Researcher: The target is a C2 domain-containing protein from Brassica.

Target sequence: MAVGILEVDLISGKGLKRSEFFGKIDPYVEIHYKGQTRKSSVDKDGGRNPTWNEKLKWRAEFPGSGGDYKLIVKVMDHDTFSADDPIGEATIYVKELLEMGVEKGTAELRPTKYNVVDTDLSFVGEILLGVSYSVMQDRGMDGEEFGGWKHSQFD

Starting minibinder sequence: QKLEEKKKEEELKKAQEEIKKLIKKENFEKALKKLEEMEKKFGGEASFAYQMLLYKALNKKNVKDPKYKKIQKKIEDIYSKAQRKYFLKQ

Structure prediction before any mutation:
């Protein structure tokens, strides 16, 4: 068993739309991995073509529990006055990434466009993101531990 | 010069529409077979969108059914193979 940092480089979206909705959207992303959720900021300026340029990180073991190794990227439309609405989602399988990362110390999926699909199985835009995995070293992780006293940015 | 790339793009579009029709008719076995053909012919990046469509369609069904679970696993294997070949780097 190895432990490492699974990181998503969330870059941008293109052509995002809510089905049956023609107004402006304020997109953000929730990414789920093995019961852990990370959220991006809301882009209020880009409309259907947001730019985030944010890194989201998880502590990830390999082999991990449950056998499934997927990132579920939920694209949401933020609304100040009502509940946020889903736009759609994409799924990225990362088992091969983790396997290679354990074998070689680090591995990455280059930034790639992933189609976003709504509940009616229609394409509702794309998300550009990259994914990396780096195995933690015994002594090189000071100040970067998840939730530790020296680092506070992982939730 | 670019004629072969344009022909490939048109063929990919046609295959994509065929897979979407098969998914709407819930003919997941034929959709999977067509997806395998697309992966072999066009490579991994071209097929990711349709892997996601087929995966989402199967999630609308009871994923505990062994028939659909086997198809779902095959989709994951195709996706993982494509990632390794075309997108994964050290």
């Amino acid at each position: 068993m190895a432990v490492g940092i699974l990181e998503v480089d969330l870059i941008s979206g293109k052509g995002l739309k809510r089905s049956e909705f023609f107004g402006k959207i304020d997109p953000y992303v929730e990414i789920h991995y093995k019961g852990q959720t990370r959220k991006s900021s809301v882009d209020k300026d880009g409309g259907r073509n947001p730019t985030w340029n944010e890194k989201l990180k998880w502590r990830a073991e390999f082999p991990g529990s449950g056998g499934d190794y997927k990132l579920i990227v939920k694209v949401m439309d933020h609304d100040t006055f009502s509940a946020d609405d889903p736009i759609g989602e994409a799924t990225i399988y990362v088992k091969e990434l983790l396997e290679m990362g354990v074998e070689k110390g680090t591995a990455e999926l280059r930034p790639t466009k992933y189609n976003v699909v709504d509940t009616d199985l229609s394409f509702v835009g794309e998300i550009l993101l990259g994914v990396s995995y780096s195995v933690m070293q015994d002594r090189g992780m000071d100040g970067e531990e998840f939730g530790g006293w020296k680092h506070s940015q992982f939730d | 010069q670019k004629l072969e790339e344009k022909k490939k793009e048109e063929e990919l579009k046609k295959a994509q529409e065929e897979i979407k029709k098969l998914i709407k008719k819930e003919n997941f076995e034929k959709a999977l077979k067509k997806l395998e053909e697309m992966e072999k012919k066009f490579g991994g990046e071209a097929s990711f969108a349709y892997q996601m469509l087929l995966y989402k369609a199967l999630n609308k069904k009871n994923v505990k059914d062994p028939k659909y679970k086997k198809i779902q696993k095959k989709i994951e294997d195709i996706y993982s193979k494509a990632q390794r070949k075309y997108f994964l780097k050290q």

Modeller: All the structures and binding effects discussed here are predictions, and none has been measured.

Researcher: Is E76N+Y79E a gain, a loss or neutral for binding, with the starting design as the reference?

Modeller: A predicted loss. Both binder residues sit in helix 4 against target Y93, with Y79 also touching target I92 and E76 near the like charge of target D68. The variant has no reliable pose, so its contacts are unknown. Putting a charge at 79 may cost more than removing one at 76 saves.

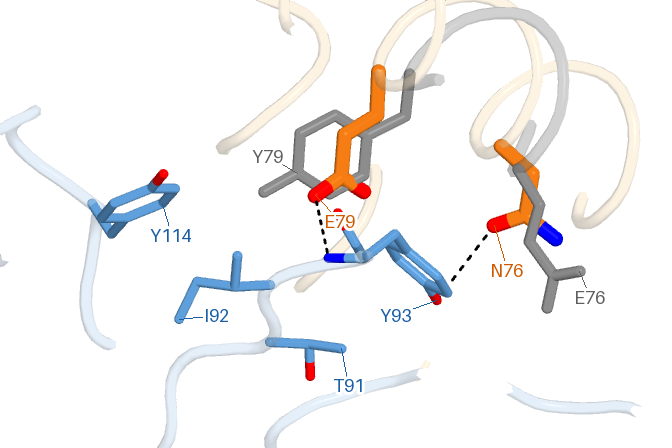
E76N+Y79E near target T91, I92, Y93 and Y114, with old side chains gray, new ones orange and target residues blue. Each close-up shows one of several predicted models, with close polar atoms joined by dashes; a bond that most other predictions lack is treated as absent in the text.

Researcher: What would you expect from Y50V?

Modeller: Expect roughly unchanged binding, so the reference stays. Y50 in helix 3 rests on target F123, while the shorter valine makes no lasting contact. Binder K20 picks up F123, which may compensate, and binder Q90 leaves target M100.

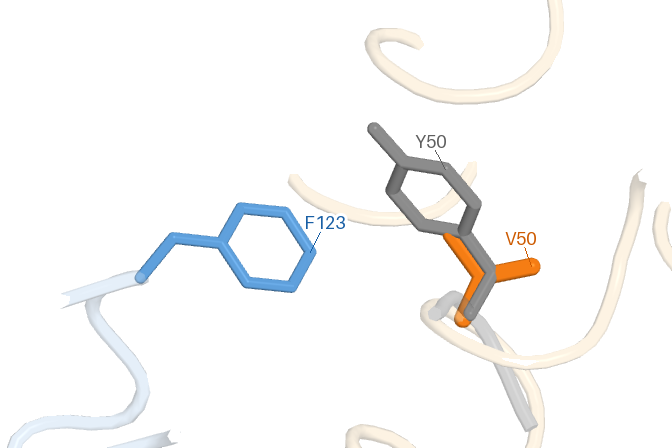
Y50V beside target F123.

Researcher: Should Q83Y+Y86R be considered a downgrade, or something else?

Modeller: A predicted downgrade. In helix 4, Q83 hydrogen-bonds to the backbone of target Y93 and lies against target L109, whereas Y86 only grazes target R110. The variant cannot be placed with confidence. A bulky tyrosine may be unable to reproduce the glutamine's bond, though the arginine could also contribute.

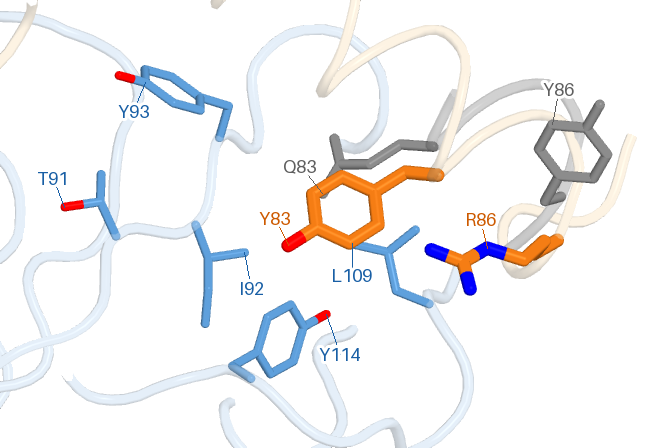
Q83Y+Y86R with target T91, I92, Y93, L109 and Y114.

Researcher: How would you label Q83Y+F87N: gain, loss or neutral?

Modeller: A loss in predicted binding, again without a dependable pose. Besides replacing Q83, it removes a helix 4 ring that lies on target R110 and T112, where the binder's backbone bonds to that of R110. Sharing Q83Y with the previous step makes that mutation suspect, but neither step isolates it.

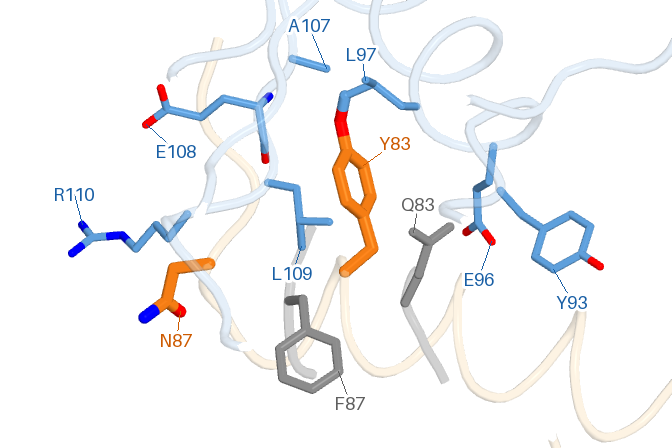
Q83Y+F87N among target residues including Y93, L109 and R110.

Researcher: What should happen with L53A+Y86W?

Modeller: Expect weaker binding, likely. L53 in helix 3 covers a hydrophobic patch of target V117, L121 and F123, while binder Y86 is peripheral. Alanine would cover less of that patch, and tryptophan adds bulk near target R110. With no trustworthy pose, I cannot separate their effects.

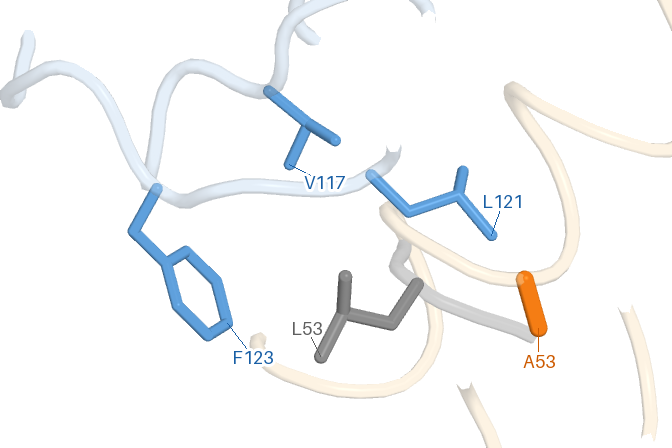
L53A with target V117, L121 and F123.

Researcher: Would F87Y+Q90R count as a downgrade from the reference?

Modeller: No, it is predicted to be a lateral move and is not kept. Y87 retains the backbone bond to target R110 and the packing against R110 and T112, so the extra hydroxyl seems tolerated. At the binder's tip, Q90 rests on target M100, whereas R90 only brushes M100 and K104. Binder E45 and F48 lose hold of target R110 and Y114, respectively.

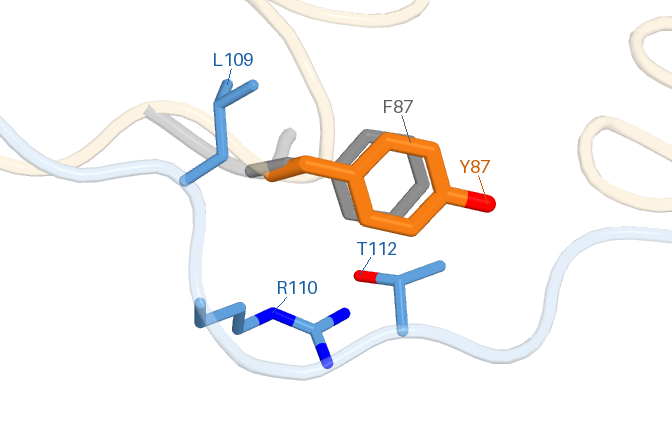
F87Y with target L109, R110 and T112.

Researcher: Gain, loss or neutral for Y79I?

Modeller: A predicted gain, and it becomes the reference. The tyrosine touches target I92 and Y93, the isoleucine only Y93. Binder Q83 shifts its packing from target L109 to Y93, while binder S80 and F87 stop packing against target E96 and R110. A compact hydrophobic side chain may fit better here, but the contacts alone do not explain the gain.

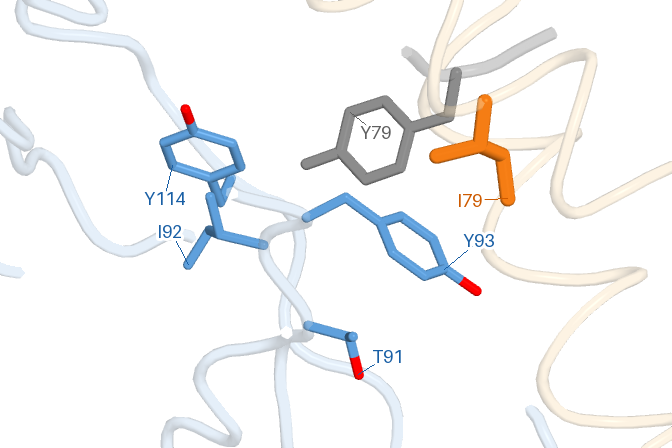
Y79I with target T91, I92, Y93 and Y114.

Researcher: What do you expect if M52N is added?

Modeller: Expect much weaker binding, so M52 stays. This helix 3 methionine lies against T91 on a target strand, and the variant has no credible pose. In this reference, a short polar amide may be a poor substitute for that flexible, nonpolar contact.

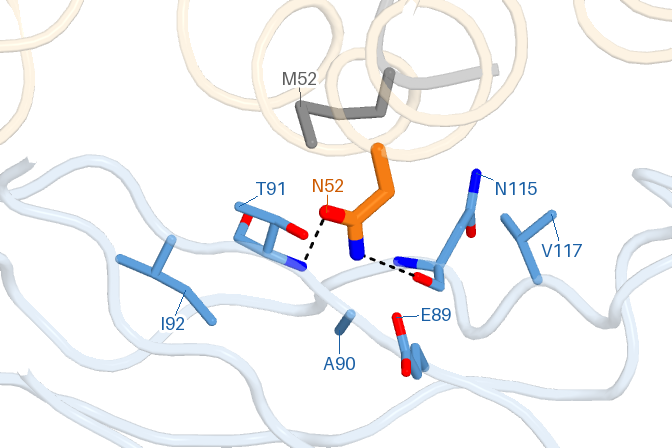
M52N with target E89, A90, T91, I92, N115 and V117.

Researcher: Should we consider A49P+K56Q a downgrade?

Modeller: No, it is a large predicted upgrade and the new reference. Both mutations are in helix 3. K56 forms a salt bridge with target E89 and touches V117. Q56 instead hydrogen-bonds to the backbone of target E89 and T91, and nestles against both, along with A90 and V117. A49 contacts target N115 and F123, whereas P49 just skims N115. Binder M52 loses its packing on target T91, and binder K60 its bond to target T119.

An amide can both donate and accept hydrogen bonds, which plausibly suits exposed strand backbone. Proline could also matter by reshaping the helix locally, so the credit belongs to the pair.

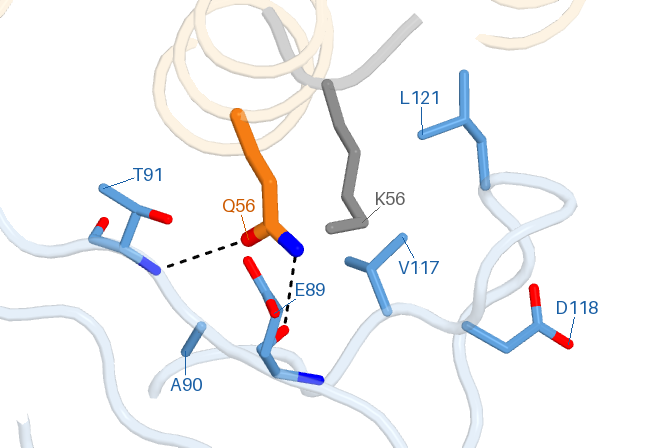
K56Q with target E89, A90, T91, V117, D118 and L121.

Researcher: Which label fits E76K: gain, loss or neutral?

Modeller: Neutral, as modelled, and E76 stays. Both side chains touch target Y93. Lysine adds a salt bridge to target D68, and binder Y55 gains a hydrogen bond to the same residue. The cost of taking charged groups out of water may offset the attraction.

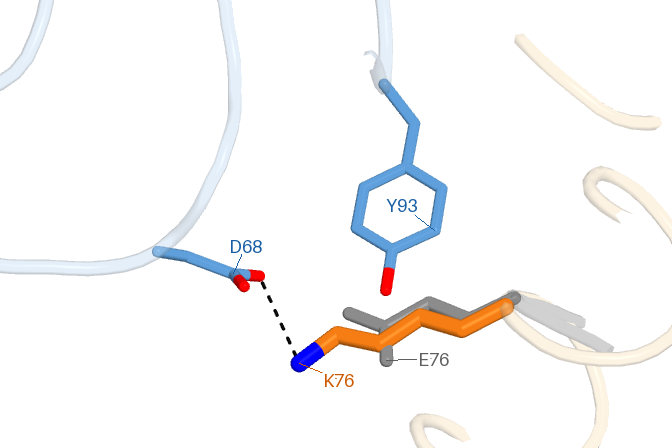
E76K with target D68 and Y93.

Researcher: What would E76Y+K89G do?

Modeller: Expect weaker binding, probably. Position 76 trades packing on target Y93 for a hydrogen bond to target E96. K89, in the binder's tail, lies against target E108 and pairs backbones with it, while G89 has no stable contact. The pose moves, with contacts gained at target D120, L109 and T112 but others lost, including binder Y50 on target F123. Glycine may make the tail too flexible, though either mutation could be responsible.

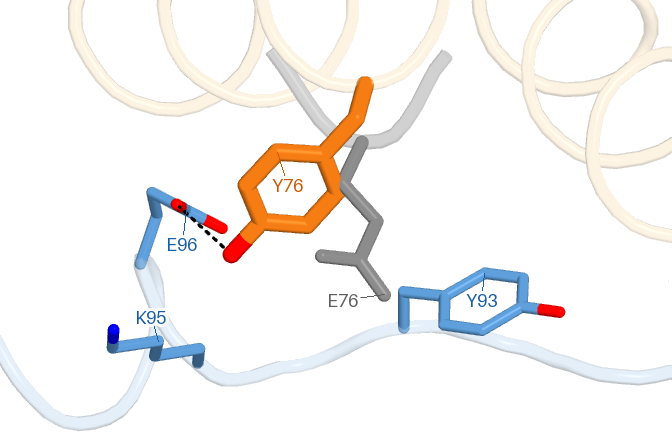
E76Y with target Y93, K95 and E96.

Researcher: Is Y55R+L88V a downgrade from the reference?

Modeller: No, the prediction is essentially level, and the reference holds. Y55 in helix 3 touches target T91 and Y93, and arginine keeps only Y93. L88 in the tail reaches target E96, L97, M100 and L109, none of which valine holds. New contacts, including binder P49 on target T112 and binder M52 on target Y93, may make up the difference.

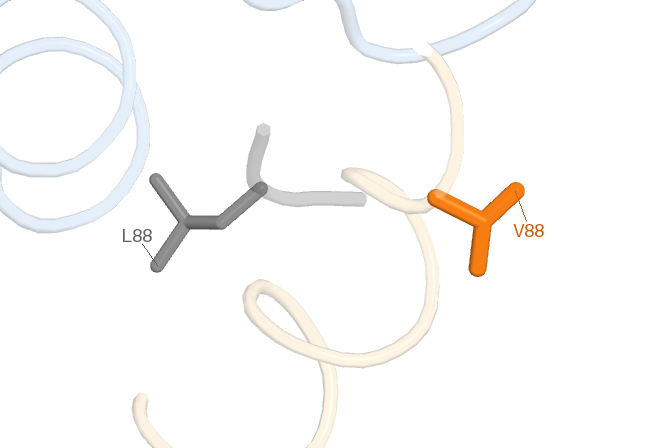
L88V with the old binder laid onto the new pose and no target residue near enough to draw.

Researcher: Would you call K20M+M52N a gain, a loss or neutral?

Modeller: A predicted gain, and both mutations carry forward. In helix 1, K20 hardly reaches target F123, whereas methionine settles against the ring, a natural partner for a nonpolar chain. M52 now only brushes target T91, I92 and Y93, and N52 meets target Y114. Binder K89 also gains a salt bridge with target E108.

Researcher: Why does M52N fare differently this time?

Modeller: Perhaps Q56 now secures the target strand around T91, making M52 dispensable. Alternatively, K20M may outweigh a remaining penalty. This step does not show that asparagine itself helps.

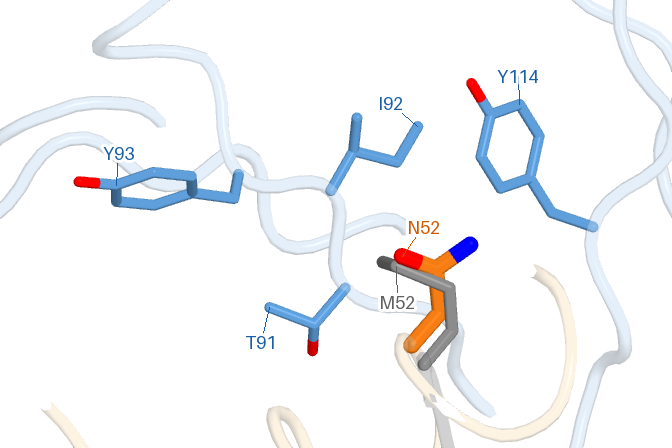
M52N with target T91, I92, Y93 and Y114.

Researcher: What is the expectation for E45A+Y55R?

Modeller: Expect weaker binding, likely. Alanine removes the salt bridge from helix 3 to target R110. Y55 spans target K70, T91 and Y93, while arginine keeps only Y93, and binder L53 slips off target F123. Y55R appears in an earlier neutral pair, which points toward the lost bridge, but both its partner mutation and the reference differ here.

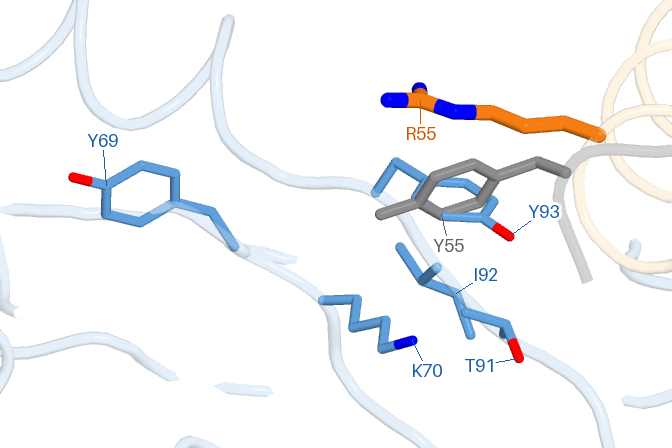
Y55R with target Y69, K70, T91, I92 and Y93.

Researcher: Does N59L+L88I amount to a downgrade?

Modeller: No, it is a sideways move in predicted binding and is not adopted. Either side chain at 59 in helix 3 rests on target K70, although binder Y55 loses that contact. I88 keeps target M100 and L109 but gives up L97. Together with L88V, this suggests some latitude in shape at 88.

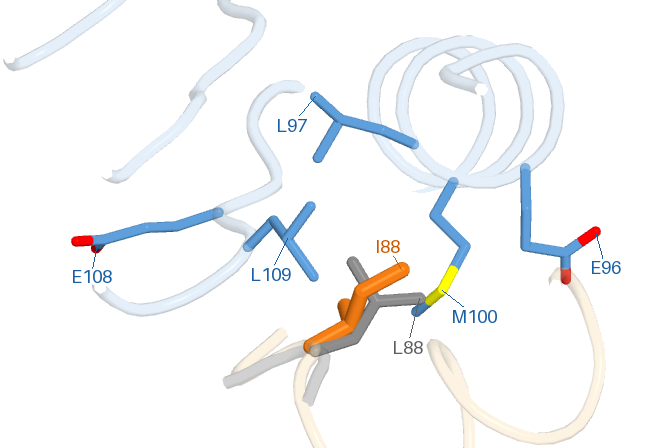
L88I with target E96, L97, M100, E108 and L109.

Researcher: Is Q56D+S80A a gain, a loss or neutral?

Modeller: A computed loss. D56 hydrogen-bonds to the backbone and side chain of target T91, but lacks glutamine's bond to the target E89 backbone and its packing on A90 and T91. Binder L53 also leaves target V117. In helix 4, A80 touches target E96 as serine does. I suspect the shorter, negative side chain near target E89, although it is not tested alone.

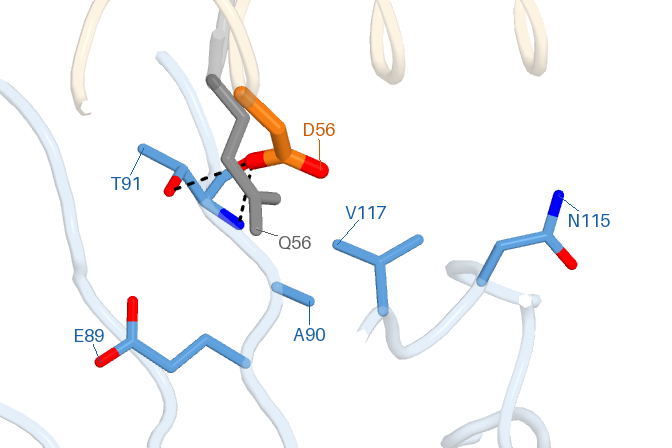
Q56D with target E89, A90, T91, N115 and V117.

Researcher: And what would you expect of Q56S?

Modeller: Expect about the same binding, so Q56 stays. Serine keeps the contact with target A90 and the bond to the T91 backbone, while binder K24 gains hydrogen bonds to target D120 and S122. Serine is short and also misses the target E89 backbone, so charge looks a likelier problem for aspartate than length.

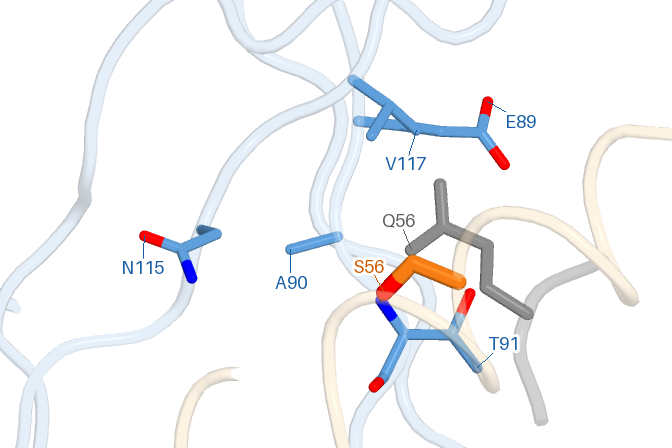
Q56S with target E89, A90, T91, N115 and V117.

Researcher: Should L53S+F87Y be rated a downgrade?

Modeller: No, it is modelled as a lateral move, leaving the reference unchanged. L53 lies against target N115, V117 and F123, whereas serine hydrogen-bonds to N115. That bond, which an alanine side chain cannot form, may offset the lost packing, as may binder A57 reaching target L121. Y87 again preserves the contacts with target R110 and T112.

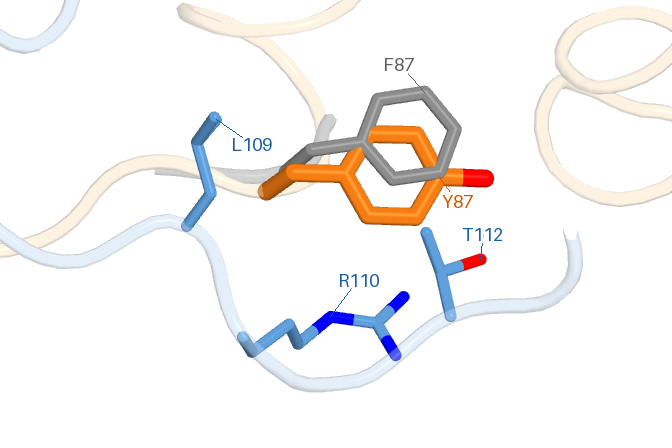
F87Y beside target L109, R110 and T112.

Researcher: Which design is best overall?

Modeller: The one carrying K20M+A49P+M52N+K56Q+Y79I. It is predicted to bind far better than the start, with a confidently modelled interface.

Final sequence: QKLEEKKKEEELKKAQEEIMKLIKKENFEKALKKLEEMEKKFGGEASFPYQNLLYQALNKKNVKDPKYKKIQKKIEDIISKAQRKYFLKQ

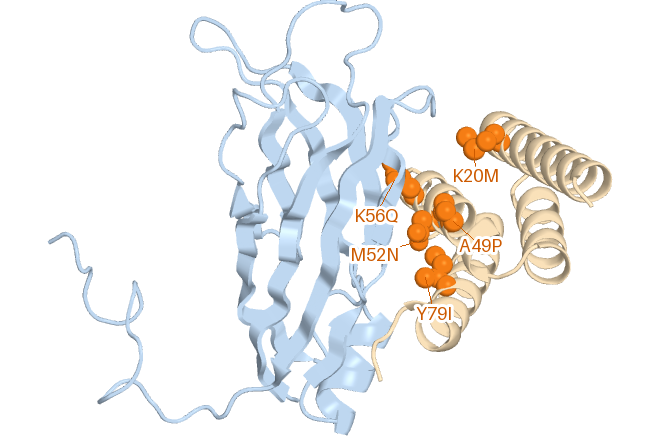
The final complex, with the target pale blue, the binder pale orange and side chains that differ from the start as orange spheres.

Researcher: What does this target want from a binder?

Modeller: The predictions favor an uncharged hydrogen-bonding side chain at binder 56, glutamine or serine, facing the target backbone around T91. They favor compact, hydrophobic isoleucine at 79 against target Y93. Binder M20, Y50 and L53 gather on target F123, although not every contact there is essential. P49 and M20 are supported only as members of pairs.

They also favor keeping binder Q83 bonded to the target Y93 backbone, an aromatic ring at 87, acidic E45 opposite target R110, and the backbone pairing of binder 87 and 89 with target R110 and E108. That evidence comes from paired mutations. Binder 50, 88 and 90 look more forgiving, and an added salt bridge from 76 brings no clear benefit.

The predictions argue against acids at 56 or 79, tyrosine at 83 and glycine at 89, with the same caution about pairs. Asparagine at 52 depends on its surroundings: it is strongly disfavored with Y79I alone, yet accommodated alongside M20, P49 and Q56.